A tryptophan on a helix of the target, a GNAT family N-acetyltransferase, offered a broad aromatic face to the starting nanobody, with an arginine-rich loop and helix nearby. All structures and binding effects described here were computed, and none was measured.

Target sequence: MQNIKIIQEKLTAKGIKLVIKEKKKEIGRVYLYFLNNDLHKKPFCYFEDLFVAKNFRRKGVGTRLVRESIKLAKKNKCYKIVATSRHFNETAHVFYKWLGFKNHGLEFRVDLPHA

Starting nanobody: QVQLVESGGGLVQAGGSLRLSCAASGRTYGIIAMGWFRQAQGKEREFVATILLATGTTYYTNSVKGRFTISRDDATNTVYLQMNSLKPEDTAIYYCAAVVVPTSLNFYSPSAYQYWGQGTQVTVSS

Backbone model:
Amino acid sequence: MQNIKIIQEKLTAKGIKLVIKEKKKEIGRVYLYFLNNDLHKKPFCYFEDLFVAKNFRRKGVGTRLVRESIKLAKKNKCYKIVATSRHFNETAHVFYKWLGFKNHGLEFRVDLPHA
Amino acid sequence: QVQLVESGGGLVQAGGSLRLSCAASGRTYGIIAMGWFRQAQGKEREFVATILLATGTTYYTNSVKGRFTISRDDATNTVYLQMNSLKPEDTAIYYCAAVVVPTSLNFYSPSAYQYWGQGTQVTVSS
């Protein structure tokens, strides 16, 4: 029986934050990460932390952020965009459906211990 | 705070074509979808087609699939309905509609749409 070793091969990624400000205050933002590996010819885009300030919600700010995100993902030659939402968050599910996203699966999460 | 103005309606013979336009103005950056409904005399307003502006995804009622095409021009905030192979039963007032705040998954229902144009008449003669 021979030793089986795990070999680490470094991958790199790019990140972009999209921000909308009003009077120098952030009223909405989203983080985009462009990820790829050697199994795919093109990267995919991962959406994280889409946020709209309470006073600006339901006024189209989130829609504007997502529409711009999709344009940027296409410009970076992404083959898909992944956004996650908890299955009980009906408002987010309605929102993403009207943007053209499909419910594709579940998110699983474990919180890691303190450093 | 969104205004919609339709144009392109008229009288056409069966088998003919028309192209409807809907120009959006005002706070257009928040529009998530735009669509077309129609209302024939004595009937309820019914869904025709919609386009989801973020992805370009389109939906059609069954009776117009293959004959009607919804499209958009993001530069001019305009949505089009190309209507080919028109039939007398396509005669109706065609309304442009827009969604800013989606509240349900039922995008076939007029109640999902918050802004409406005044409509344009399409008459298809035998």

Numbering is sequential along each chain, rather than by an antibody scheme. Initially, side chains from all three CDRs surrounded that tryptophan, target W98, while binder framework residue D74 formed a salt bridge with target R67. Each variant was compared with its parent, the best design up to that point.

The first variant carried T28->M/I32->A/V101->E/S104->Y, and the predicted effect on affinity was beneficial. In CDR3, E101 kept the valine's contact with target R58 and added a hydrogen bond to the target's G60 backbone, plausibly a good use of a carboxylate in this basic loop. In CDR1, A32 gave up most of the isoleucine's hydrophobic contact, M28 only grazed the target, and unchanged Y29 gained target I20 and E22. Y104 retained the serine's backbone bond to target W98. No change could be credited alone, and all four passed into the new parent.

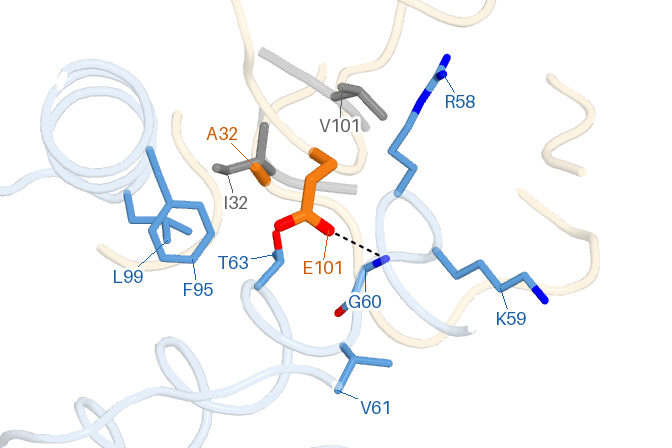
I32->A and V101->E near target R58, G60, T63 and F95, with old side chains gray, new ones orange and target residues blue. The close-ups each come from a single predicted structure, whose polar contacts are dashed; the description keeps to bonds found in a majority of the models.

Predicted affinity after M28->E/A32->R/T55->E stood far below the parent's, and the model could not place the variant reliably. Position 32 had faced target T63, W98 and L99, and T55 in CDR2 had rested against target G100. Charges may have been hard to accommodate on this largely nonpolar surface.

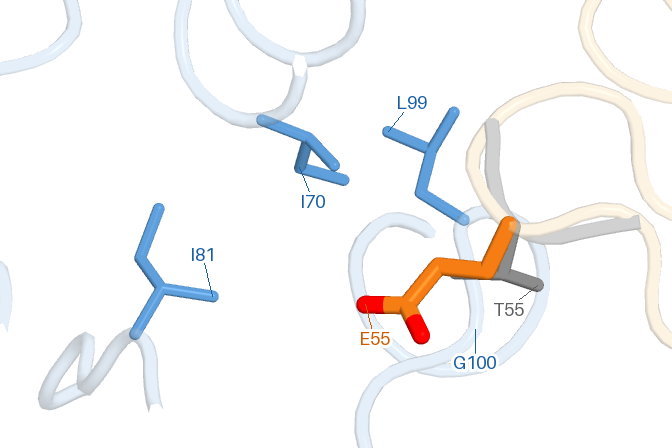
T55->E near target I70, L99 and G100, with the variant laid onto the parent's pose.

Y29->R/G30->I/Y104->F, set against the parent, was computed to be weaker. Y29 had nestled among target I20, E22, I27 and K59 to V61, hydrogen-bonding to E22, whereas R29 leaned only on target R64. I30 touched target G60, and F104 traded the backbone bond to target W98 for contact with E90 and V94. The framework salt bridge also disappeared. Losing the tyrosine's niche was a likely cost.

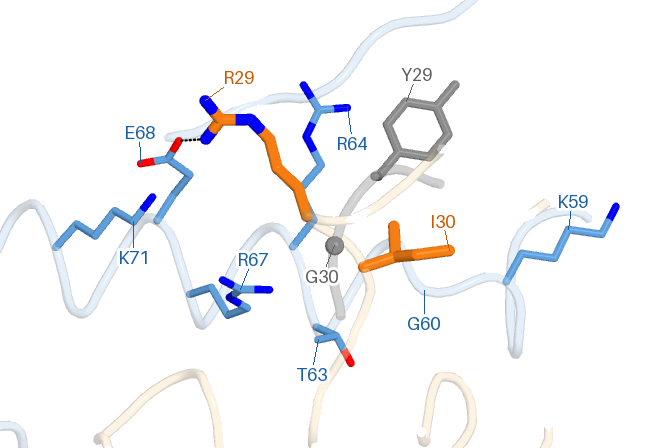
Y29->R and G30->I near target G60, R64 and R67, with the parent laid onto the variant's pose.

With G30->S/Y113->I in place, predicted binding was weaker than for the parent. S30 actually added contacts, meeting target T63 and R64 and hydrogen-bonding to R67. In CDR3, however, I113 lost the tyrosine's contact with target W98. That loss, or the loss of glycine's backbone freedom, may have outweighed the gains.

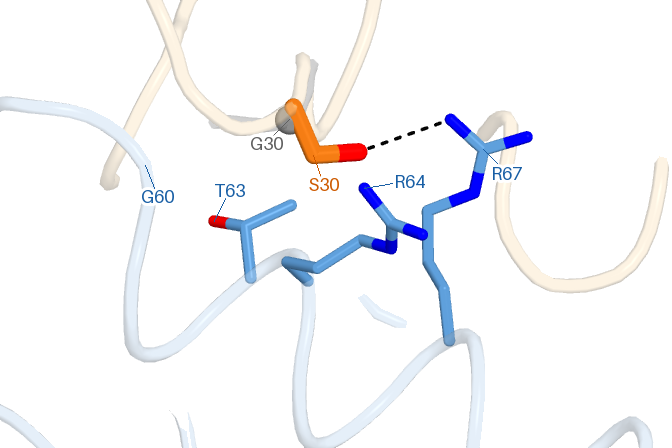
G30->S beside target G60, T63, R64 and R67.

Next came E101->D/P102->G/F107->Y/Y113->S, which greatly diminished modelled binding and left the pose uncertain. The shorter aspartate might not have reached the target's G60 backbone. Glycine and serine also removed rings that had lain against target W98 and, in the proline's case, F95.

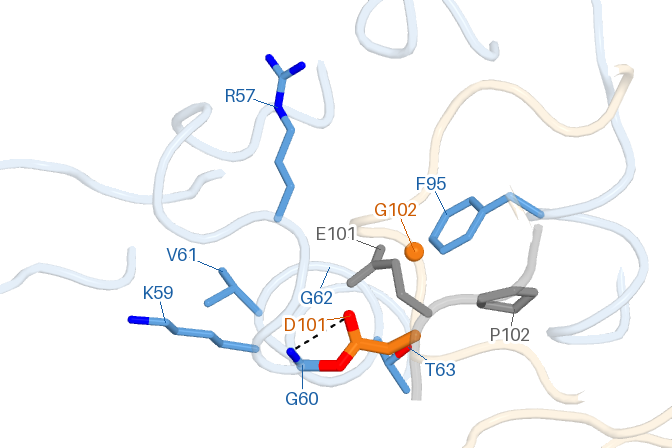
E101->D and P102->G near target K59, G60, G62 and F95.

Relative to the parent, T55->I/V100->A made the predicted interaction stronger. I55 kept the contact with target G100 and reached I70, a natural partner for an aliphatic side chain. A100 stopped pressing against target K59 but held its backbone bond to T63. Binder E101 gained a hydrogen bond to the target's K59 backbone, and binder T103 gained one to R58, perhaps because the smaller alanine let CDR3 settle closer. Both changes were kept.

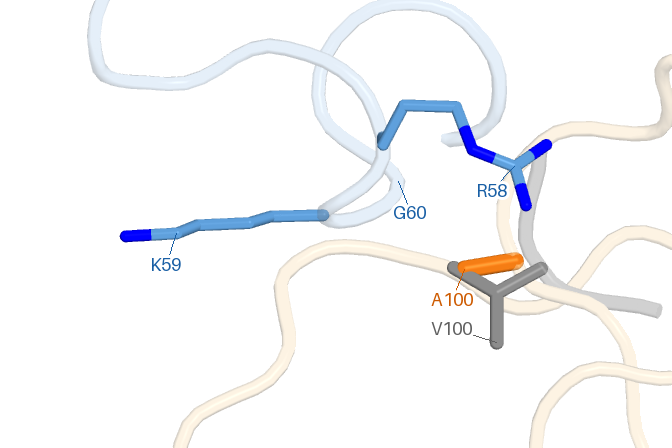
V100->A next to target R58, K59 and G60.

For E101->P/F107->H/Y113->F/Q114->L, the expected effect on affinity was severely detrimental, and no dependable pose emerged. The parent's E101 had bonded to the target backbone at R58, K59, G60 and G62, which a proline side chain cannot do. Leucine likewise could not reproduce the bond from Q114 to the target's R58 backbone, and two neighbors of target W98 changed at the same time.

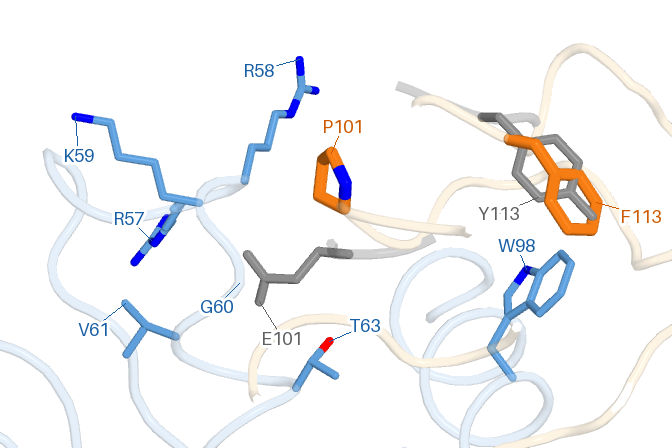
E101->P and Y113->F near target R58, K59, G60 and W98.

Computed affinity after L52->I/T103->R fell below that of the parent. I52 still touched target W98, but R103 replaced a hydrogen bond to target R58 with a positive charge beside it, and binder E101 lost its bond to the target's K59 backbone. Repulsion between the arginines was the likelier cause.

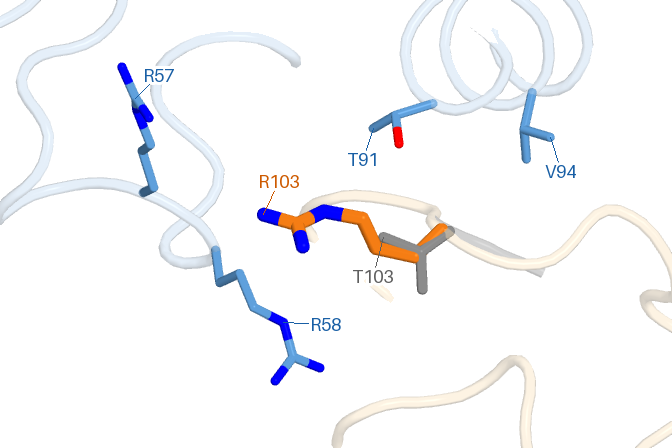
T103->R near target R57, R58 and V94.

G30->V/L52->R/T103->I, compared with the parent, was predicted to be much weaker, with no trustworthy binding mode. G30 had formed a backbone-to-backbone bond with target G60, a close approach that a branched residue could have disturbed. R52 brought charge where leucine had met target W98, and I103 lacked a hydroxyl to offer target R58.

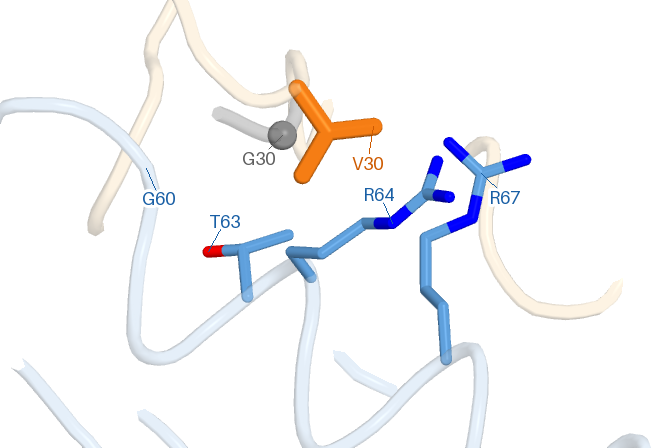
G30->V beside target G60, T63, R64 and R67.

With G30->N/I31->T/T103->D/L105->Y in place, modelled binding was far weaker than the parent's, and the placement was unresolved. I31 had bonded to target R67 through its backbone, and L105 had lain against target K97. An aspartate might have been expected to suit target R58, so charge alone did not explain the result. Replacing G30 was again a possible cause.

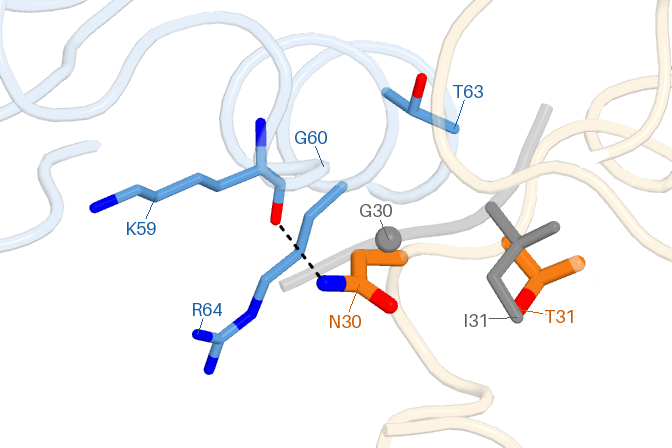
G30->N and I31->T near target K59, G60, T63 and R64.

The following variant tested L52->M/L105->R/F107->T, and predicted binding was enhanced. M52 and T107 both stayed against target W98, suggesting that position 107 did not need a ring. R105 formed a salt bridge with target E90 and touched V94, although it also sat near the positive K97. Binder L53 gained a backbone bond to target R67. This variant became the parent.

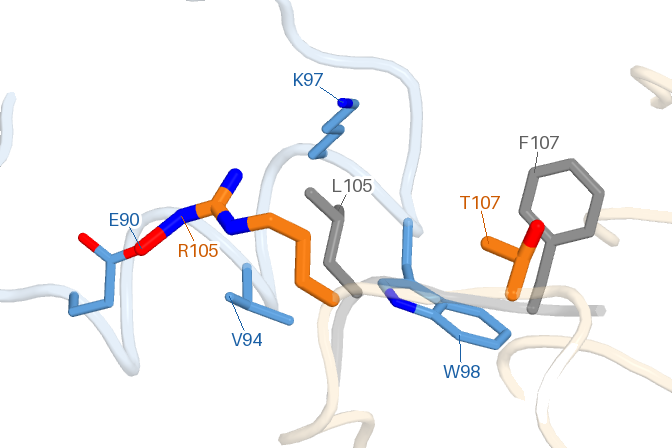
L105->R and F107->T near target E90, V94, K97 and W98.

Relative to that parent, L53->A/Y113->R/Y115->T made the computed interaction much weaker, and the complex could not be modelled with confidence. L53 had bonded to target R67 through its backbone and Y115 had only brushed target R58, so their contacts explained little. Removing the Y113 ring from target W98 was a more plausible cost.

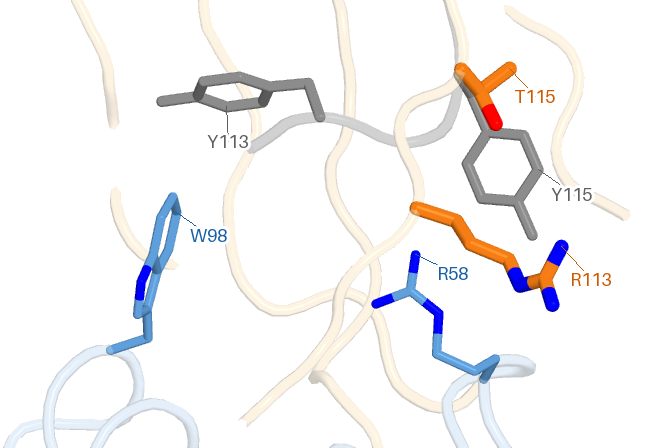
Y113->R and Y115->T near target R58 and W98, with the variant laid onto the parent's pose.

For G56->E/R105->L/T107->R, the predicted effect on affinity was favorable. Restoring L105 gave up the salt bridge to target E90, so that bridge was evidently dispensable, but it also removed the like charge beside K97 and kept contact with V94. R107 lay against target W98, where an arginine can favorably engage the aromatic face. Binder A54 gained contact with target R67. E56, like the glycine, made no lasting contact, leaving its role unexplained. All three changes were carried forward.

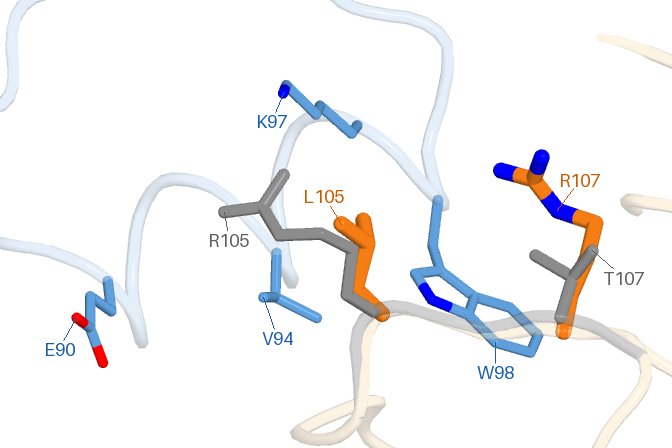
R105->L and T107->R near target E90, V94, K97 and W98.

Expected affinity after R27->H/V99->D/Q114->W stood far below the parent's, and no reliable pose was found. Binder R27 had not engaged the target steadily. D99, however, put a carboxylate where valine had met target W98, and W114 replaced the amide that had bonded to the target's R58 backbone. Either could have been costly.

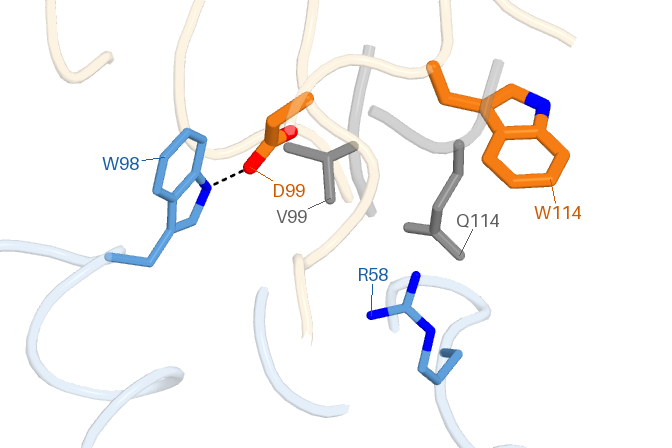
Q114->W and V99->D near target R58 and W98.

L53->F/A54->D/A100->M, against the parent, was predicted to be far weaker, again with an uncertain pose. A54 had fitted against target R67 and L99, and an aspartate, though complementary to the arginine, may have been poorly tolerated by the leucine. The bulkier F53 and M100 could have disturbed their backbone bonds to target R67 and T63, respectively.

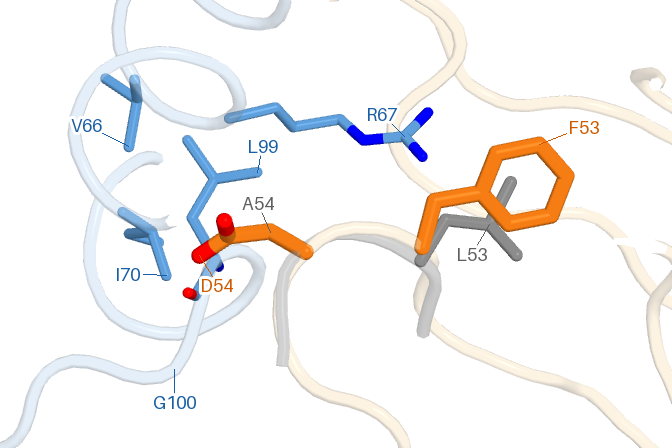
A54->D and L53->F near target R67, I70 and L99, with the variant laid onto the parent's pose.

The best design overall was the G56->E/R105->L/T107->R variant. It had a confidently modelled interface and was predicted to bind far better than the start, from which it differed by T28->M/I32->A/L52->M/T55->I/G56->E/V100->A/V101->E/S104->Y/F107->R.

Final nanobody: QVQLVESGGGLVQAGGSLRLSCAASGRMYGIAAMGWFRQAQGKEREFVATIMLAIETTYYTNSVKGRFTISRDDATNTVYLQMNSLKPEDTAIYYCAAVAEPTYLNRYSPSAYQYWGQGTQVTVSS

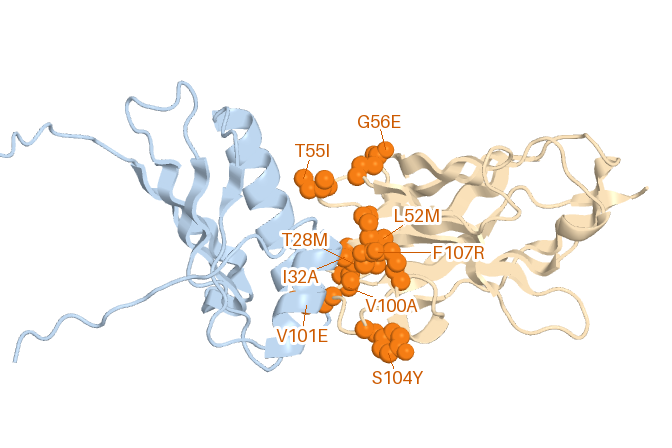
The whole final complex, with the target pale blue, the binder pale orange and side chains that differ from the start as orange spheres.

Because changes always came in groups, the preferences at single positions remained inferences. The predictions favored enclosing target W98 with largely nonpolar side chains, namely binder A33, M52, V99, P102, A112 and Y113, with arginine accepted at 107. The target's R58 to G62 stretch called for hydrogen-bonding partners: glutamate at binder 101, threonine at 103 and glutamine at 114, beside a small residue at 100. They also favored binder Y29 in the niche by target I20 and E22, an aliphatic residue at 55 for target I70, and keeping the bonds to target R67 from binder D74 and the backbones of I31 and L53.

The predictions argued against replacing binder G30, E101, T103 or Y113, since every variant that did so fared worse. They also discouraged a positive charge beside target R58 and acidic side chains at binder 54, 55 or 99, against the hydrophobic surface around target W98 and L99.